Substitutions in a minibinder against a fish FADD protein

A phenylalanine on a helix of the target, flanked by hydrophobic and charged residues, marked the site studied here. The target was Fas-associated via death domain (FADD) from Acanthomorphata, and the binder was a two-helix design of 63 residues. All structures and effects described were computed predictions, not measurements.

Target sequence: MSADPFKQKLLQVSNQLTESQLKDLTFLCGFIGKARLEKITQGYELFEVLIERKKIQHDDAVFLSDLLTQVGRSDLSDLFTTGNLGPTGGPNDPRDAEGVNINLAAEVIAEHLGRNWRKLARKLGLSEVKIKNIERRGQQMDLEEVAMEVVREWRSTRRGEAKAEHLLVALRACEMNLTAEKVEERLREASEQ

Starting binder: PPFNFDDDSEETLYRKYRLAWRALQAVSGGDGDRDARRYYRRLLRVLRRELLRKYRERRRRSQ

Co-folded model of the target and the binder:
């Protein structure tokens, strides 16, 4: 083992994770396989698997940085954000205020949109090519997941300009007024916190 | 991967749902993260079903 500054940083993070936080990280990394995850007892062991699977490397640890933020360790996440490796709080970052609002709206849309997702996708301005791509990927998803994919593709198209209000306008243009009302209620509740 | 949520409280399931949802939003823009996106989608599907089951259980007991 070399005295690699990146691996030393990973060890530092590993030593500061609580058991509960490691459990949450392992849960979020289930895509790497149950057999490998069942033997993990330290964060460093998880991080080595992430390196092997090319999810992180010395100049791109955004995947891990985002997970650390999710489990409540933004202090550890900051160890990987020196320089411009991926801005925290960018327009598509789920942690900024508008990103939070879009995520809340998407949850409501996923619950209520159902079969009418193509109508919403068109009103959001997605091209027919993108809609066909969502249909193809959606063969392995239920309708709630398809709705989440529609919102994700729309956000990607808008880059920094996506706002929850745009979703509301599109819902009303689709005559999905009950869903729009539920989104407004959810956003109002969140702003009163 | 098999999901076993039998021992999880409703609060724990909701916490896991929020974690998986946020993780999906963070990674969904990368082509190299298809395995993670697929995992999070499946996880959210299962968690939503379990949360509904717990909600129905709680409502029944509160009658």
């Amino acid at each position: 083992m070399s005295a690699d500054p990146f691996k030393q940083k990973l060890l530092q993070v590993s030593n500061q994770l609580t058991e509960s936080q490691l459990k949450d990280l392992t849960f979020l990394c289930g895509f790497i396989g149950k057999a490998r995850l069942e033997k993990i007892t330290q964060g460093y062991e998880l991080f080595e698997v992430l390196i092997e699977r090319k999810k992180i490397q010395h100049d791109d640890a955004v995947f891990l940085s985002d997970l650390l933020t999710q489990v409540g360790r933004s202090d550890l996440s900051d160890l990987f954000t020196t320089g411009n490796l991926g801005p925290t709080g960018g327009p598509n970052d789920p942690r900024d205020a508008e990103g939070v609002n879009i995520n809340l709206a998407a949850e409501v849309i996923a619950e209520h949109l159902g079969r009418n997702w193509r109508k919403l996708a068109r009103k959001l301005g997605l091209s027919e090519v993108k809609i066909k791509n969502i249909e193809r990927r959606g063969q392995q998803m239920d309708l709630e997941e398809v709705a989440m994919e529609v919102v994700r593709e729309w956000r990607s198209t808008r880059r920094g300009e996506a706002k929850a209000e745009h979703l509301l306008v599109a819902l009303r243009a689709c005559e999905m007024n009950l869903t729009a009302e539920k989104v407004e209620e959810r956003l109002r509740e969140a702003s009163e916190q | 991967p098999p999901f076993n949520f039998d021992d999880d409280s409703e609060e724990t399931l909701y916490r896991k749902y929020r974690l998986a949802w946020r993780a999906l939003q963070a990674v969904s823009g990368g082509d190299g993260d298809r395995d993670a996106r697929r995992y999070y989608r499946r996880l959210l599907r299962v968690l939503r079903r379990e949360l509904l089951r717990k909600y129905r259980e709680r409502r029944r007991r509160s009658q």

Each mutant was built on and compared with the current lead, initially the starting binder. In A26I+R48Q, the original Ala26 had rested on target Asp66, and Arg48 had grazed target Glu107. Following these substitutions, predicted binding was much weaker. The binder shifted, Gln48 met target Asn103, and Ile26 found no steady partner, perhaps being too bulky.

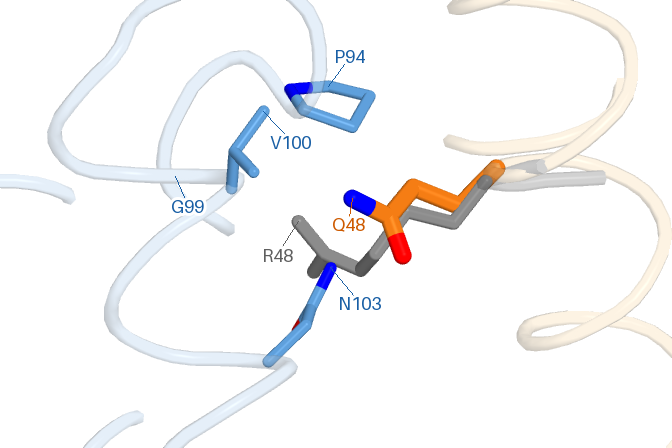
R48Q near target Val100 and Asn103, with the old side chain gray, the new one orange and target residues blue. Here and below, any dashes link polar atoms that lie close in one sampled model; the text goes by what most predictions agree on, which may be fewer bonds.

L24F+G29R replaced a leucine without steady contacts and a glycine that brushed target Arg152. Predicted binding moved upward, and the mutant became the current lead. Phe24 lay against target Met148 and Arg29 hydrogen-bonded to target Thr88, so either longer reach may have helped.

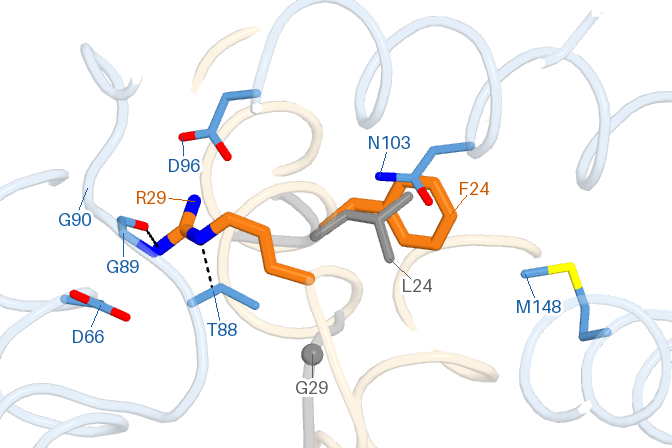
G29R and L24F with target residues including Thr88 and Met148.

D31A+Y40F+R41E altered residues that had, respectively, paired with target Arg152, hydrogen-bonded to the target Leu28 backbone and paired with target Glu144. The variant brought no clear predicted gain or loss and was not kept. All three polar links vanished, but new packing against target Phe27 and Leu28 may have compensated.

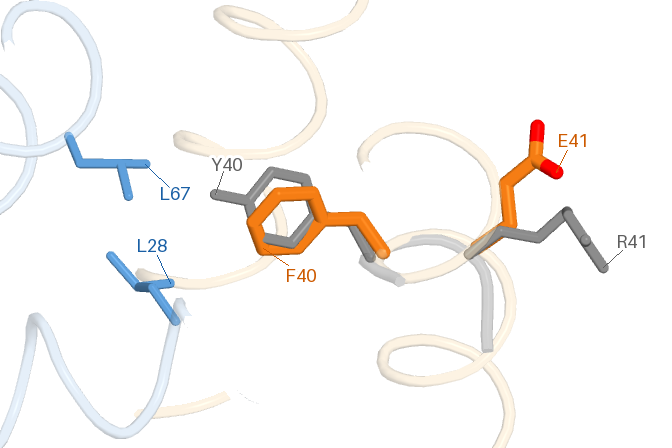
Y40F and R41E with target Leu28 and Leu67.

Y14A+Y55K removed two tyrosines that lacked steady target contacts. The pair boosted predicted binding and was carried forward. Binder Lys55 reached target Gln193, while a salt bridge was lost elsewhere; the contacts did not explain the gain.

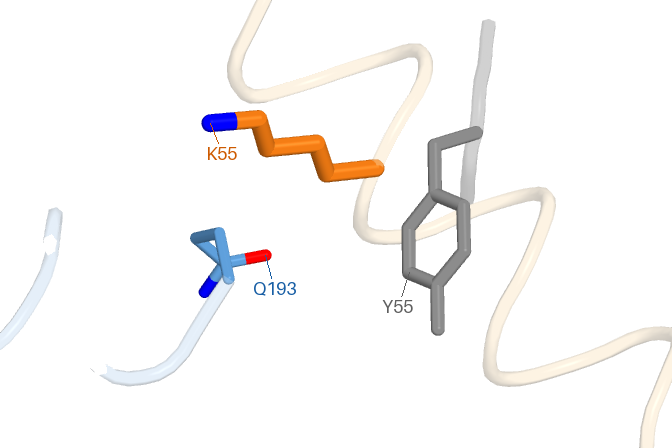
Y55K beside target Gln193.

K16V+L19T changed a lysine lying on target Phe27 and a leucine touching target Asp24 and Gln70. Afterward, the binder was predicted to bind far more weakly. Thr19 hydrogen-bonded to target Gln70, but Val16 made only glancing contacts. Both shorter side chains probably covered the target helix less well.

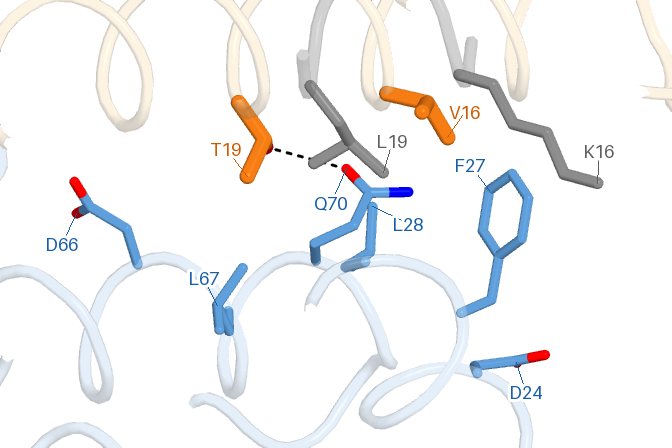
L19T and K16V near target Asp24, Phe27 and Gln70.

L19F+A23L enlarged the same leucine and an alanine lightly touching target Leu28, Leu67 and Gln70. Computed binding went sharply downward. Phe19 met target Thr69 and Gln70, and Leu23 met target Phe63 and Leu67. The added bulk seemingly displaced the helix, which lost contacts with target Asp24 and Phe27.

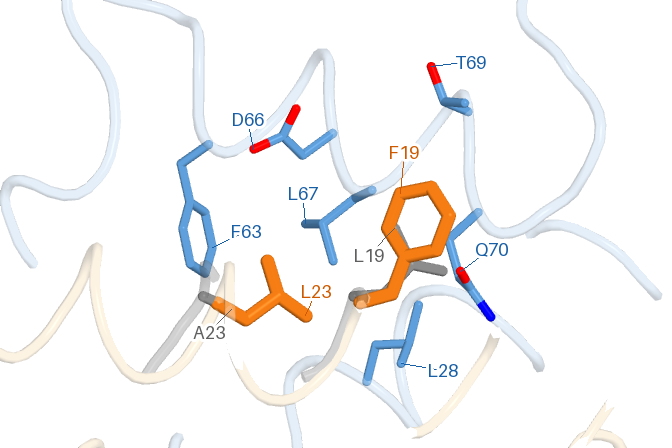
L19F and A23L among target Phe63, Leu67, Thr69 and Gln70.

R22H+D35G replaced an arginine resting on target Gln70 and an aspartate paired with target Lys55. The variant was dropped, with much poorer predicted binding. His22 still touched Gln70, but Gly35 offered no salt bridge and may also have loosened the second helix.

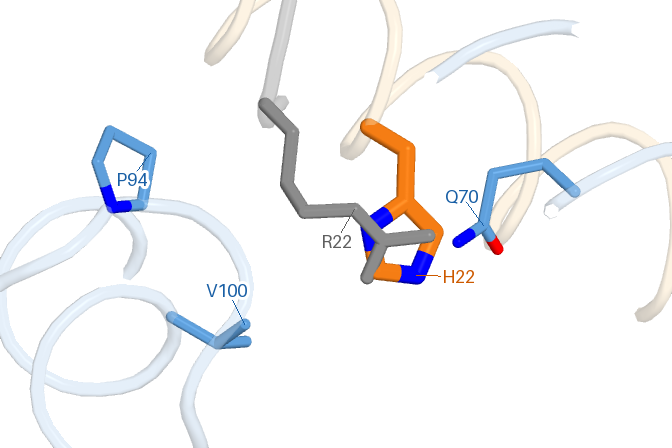
R22H with target Gln70, Pro94 and Val100.

R18I+R58N exchanged two arginines without steady partners. In this binder, the pair reduced predicted binding. Ile18 only skimmed target Pro91 and Asn58 made no lasting contact, leaving the cause unclear.

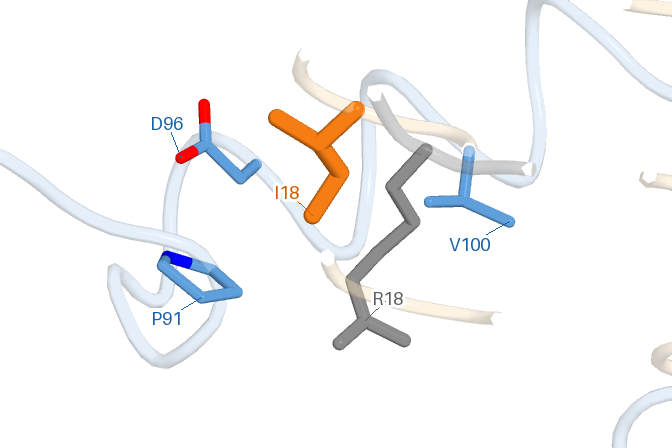
R18I near target Pro91, Asp96 and Val100.

R15I+R45M+R59H replaced arginines that had, respectively, paired with target Asp24, paired with Glu144 and grazed Gln193. Following these changes, modelled binding was far weaker. Only Met45 found a partner, target Glu111. Losing the salt bridges to acidic target residues was a likely cause.

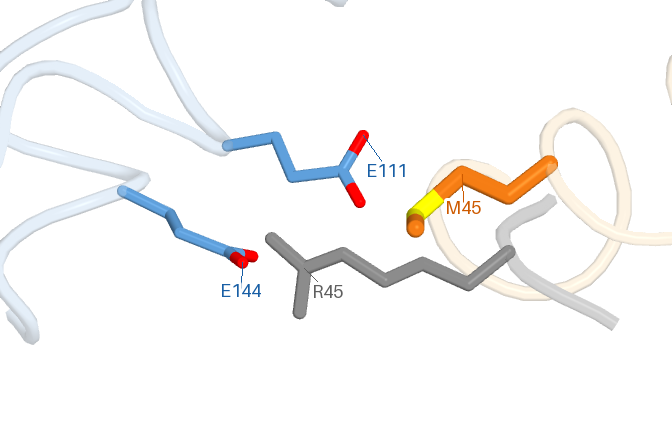
R45M with target Glu111 and Glu144.

R22M+Y39M changed the arginine on target Gln70 and a tyrosine that covered target Gly30 and Phe31 while hydrogen-bonding to the Phe27 backbone. Predicted binding fell steeply. Met22 stayed on Gln70, but Met39 retained only Phe31, suggesting that a flexible chain was a poor replacement for the ring.

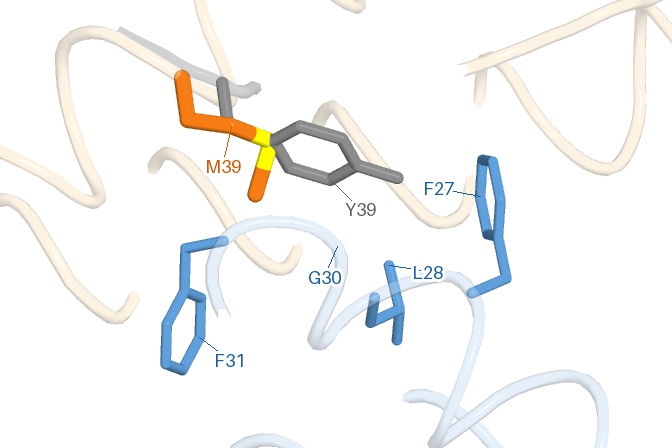
Y39M beside target Phe27, Gly30 and Phe31.

A26T+L47F altered the alanine on target Asp66 and a leucine at the edge of target Phe27. The variant was predicted to bind much worse and was discarded. Thr26 added a hydrogen bond to target Gln70, and Phe47 settled on Phe27 as binder Phe5 left it. Competition between the rings, or branching at position 26, may have been responsible.

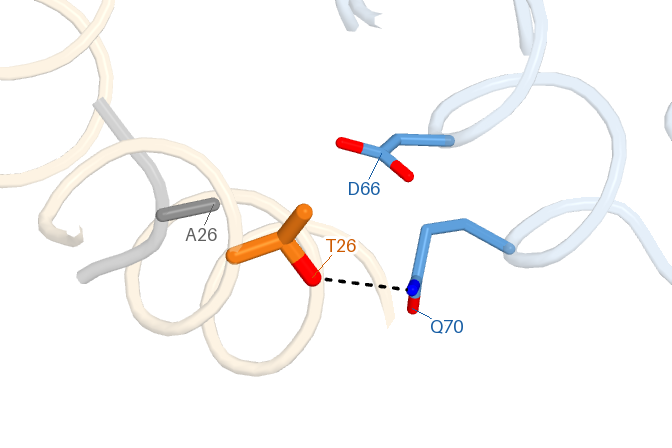
A26T with target Asp66 and Gln70.

In F5G+A36K+R45E, Phe5 had touched target Phe27, Ala36 target Phe31 and Phe63, and Arg45 target Glu144. Together the substitutions reduced computed binding. Gly5 and Glu45 lost those partners, and Lys36 approached target Lys55, whose salt bridge to binder Asp35 broke. Lost packing and charge repulsion were both plausible causes.

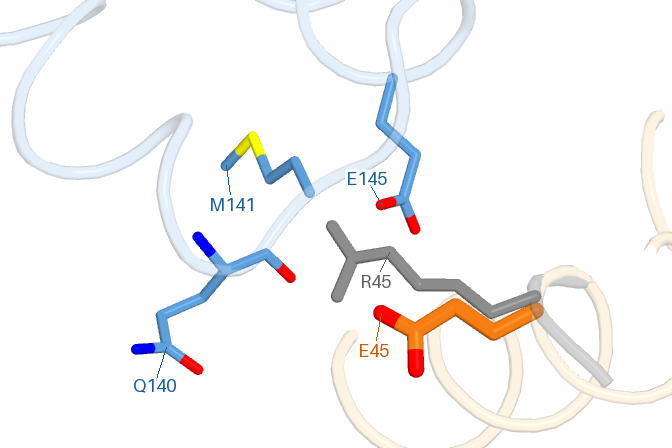
R45E near target Gln140, Met141 and Glu145.

R15H+Q25E+R41P replaced the arginine paired with target Asp24, an unengaged glutamine, and an arginine brushing target Asp142, Glu144 and Glu145. The resulting binder was predicted to bind more strongly and became the current lead. His15 hydrogen-bonded to Asp24, Glu25 paired with target Arg155, and Pro41 rested on Glu145. The shifted pose also brought binder Leu19 onto target Phe27 and Leu28, which may have contributed.

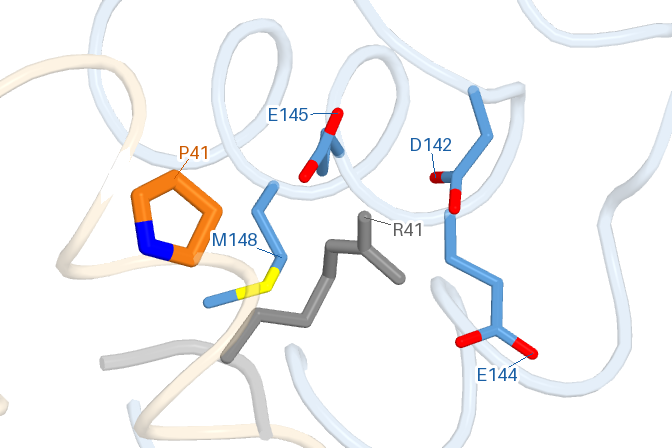
R41P with target Asp142, Glu144, Glu145 and Met148.

R18S+G30R+P41R changed two residues without steady contacts and the proline on target Glu145. Predicted binding declined. Arg30 paired with target Asp66, and Arg41 with target Asp142 and Glu144. However, binder Leu19 and Ala23 left target Leu28, a loss of hydrophobic packing that may have outweighed the salt bridges.

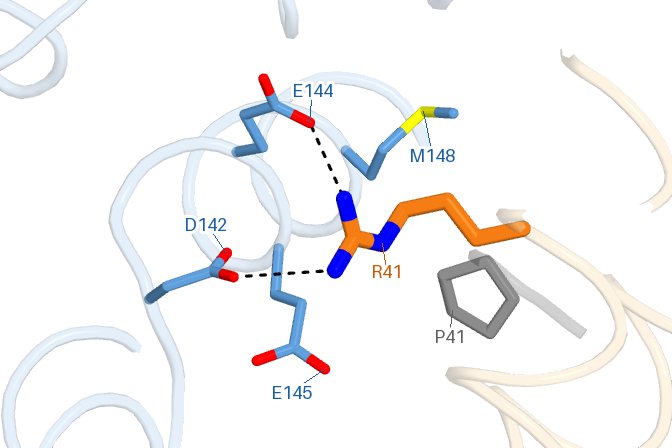
P41R with target Asp142, Glu144, Glu145 and Met148.

S28L+R48S replaced a serine against target Arg152 and an arginine that touched target Glu107 and paired with Glu111. The variant was kept as the current lead, with better predicted binding. Binder Leu28 lay against target Arg159 and formed a backbone hydrogen bond with it, while Ser48 scarcely reached target Met148. The binder took a different pose, so the gain may have reflected the whole rearranged interface.

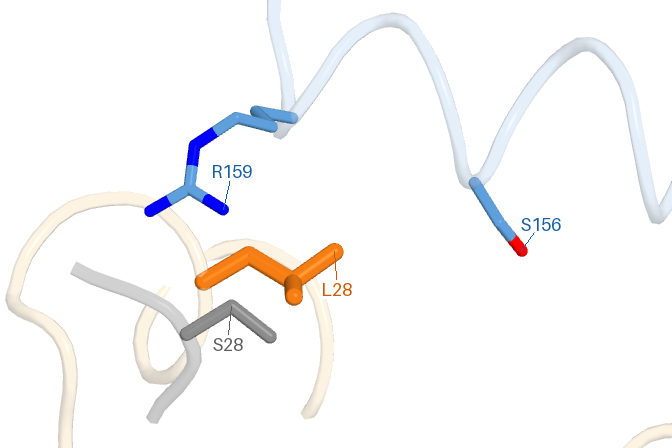
S28L beside target Ser156 and Arg159.

Y39I+R56N altered the tyrosine over target Gly30 and Phe31 and an arginine paired with target Asp142 and Glu144. The pair greatly reduced predicted binding. Ile39 kept only Phe31 and Asn56 had no steady partner, probably loosening the second helix at two separate points.

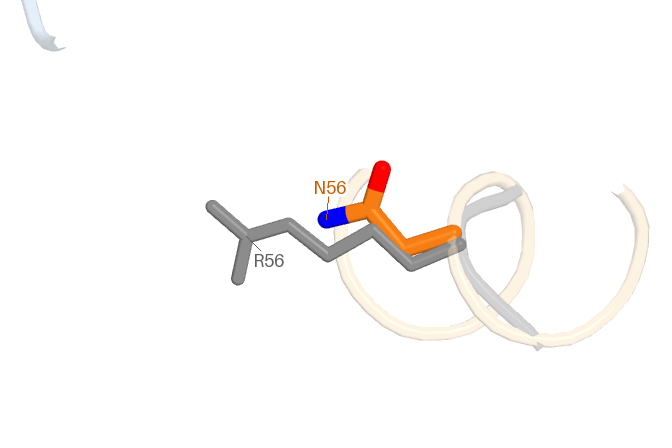
R56N, with no target residue close enough to be drawn.

P2N+R29E changed a proline grazing target Lys34 and an arginine lying against target Arg95 despite their like charges. Following the exchange, predicted binding was much weaker. Neither new residue held a contact, and binder Arg18 lost target Asp96 and Val100. Reversing the charge produced no salt bridge, perhaps because glutamate lacked arginine's reach.

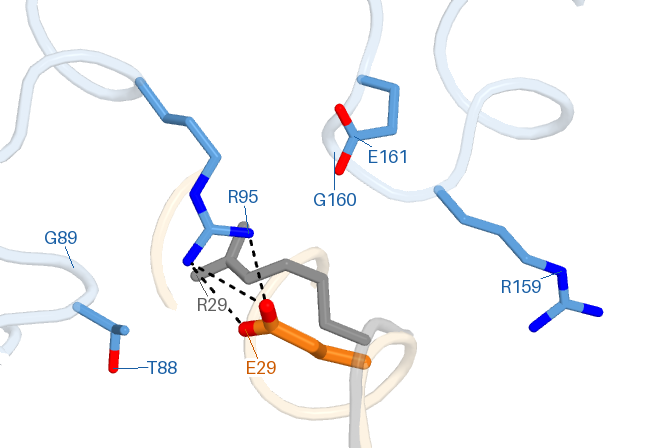
R29E near target Thr88, Arg95, Arg159 and Glu161.

D31G+P41R+K55R replaced an unengaged aspartate, a proline just touching target Arg152, and a lysine paired with target Glu107. Modelled binding moved downward. Arg41 paired with target Asp142, Glu144 and Glu145, and Arg55 with target Glu192. As the pose shifted, binder Trp21 left target Arg152 and Arg155, so new salt bridges may again have cost useful packing.

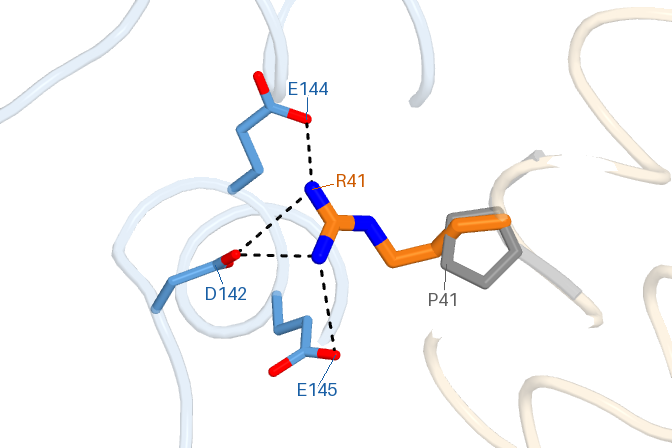
P41R with target Asp142, Glu144 and Glu145.

The best design was the S28L+R48S mutant, which also carried L24F+G29R, Y14A+Y55K and R15H+Q25E+R41P. It was predicted to bind far better than the starting binder, with a confidently modelled interface.

Final binder: PPFNFDDDSEETLAHKYRLAWRAFEAVLRGDGDRDARRYYPRLLRVLSRELLRKKRERRRRSQ

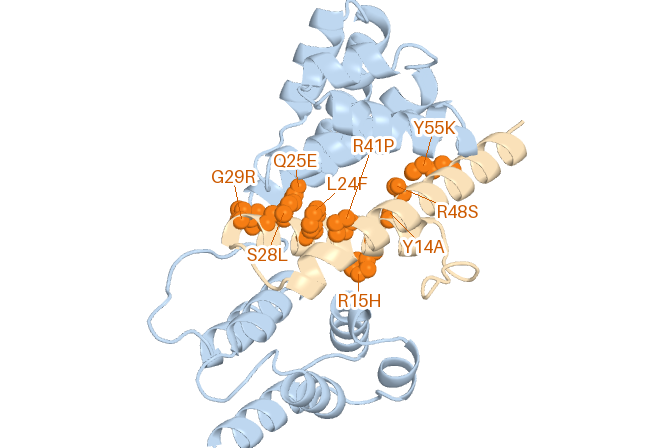
The final complex, with the target pale blue, the binder pale orange and side chains that differ from the start as orange spheres.

Overall, the predictions favored hydrophobic cover for target Phe27, Leu28 and Phe31, supplied by binder Phe5, Leu19, Tyr39, Tyr40, Leu43 and the long chain of Lys16. Around that patch, they favored a hydrogen-bond donor at binder position 15 for target Asp24, arginine at 22 for target Gln70 and Asp96, and acids at 35 and 25 for target Lys55 and Arg155. In the final pose, basic residues at binder positions 18, 45, 55 and 56 met target carboxylates, while binder Trp21, Leu28 and Arg29 lay against target arginines.

The predictions disfavored mutants with larger side chains at binder positions 23 or 26, replacements of Leu19 or Tyr39, lysine at 36, glutamate at 29, or a return from proline to arginine at 41. Because substitutions always came in groups, each preference remained an inference. Added salt bridges did not appear to repay the loss of established packing.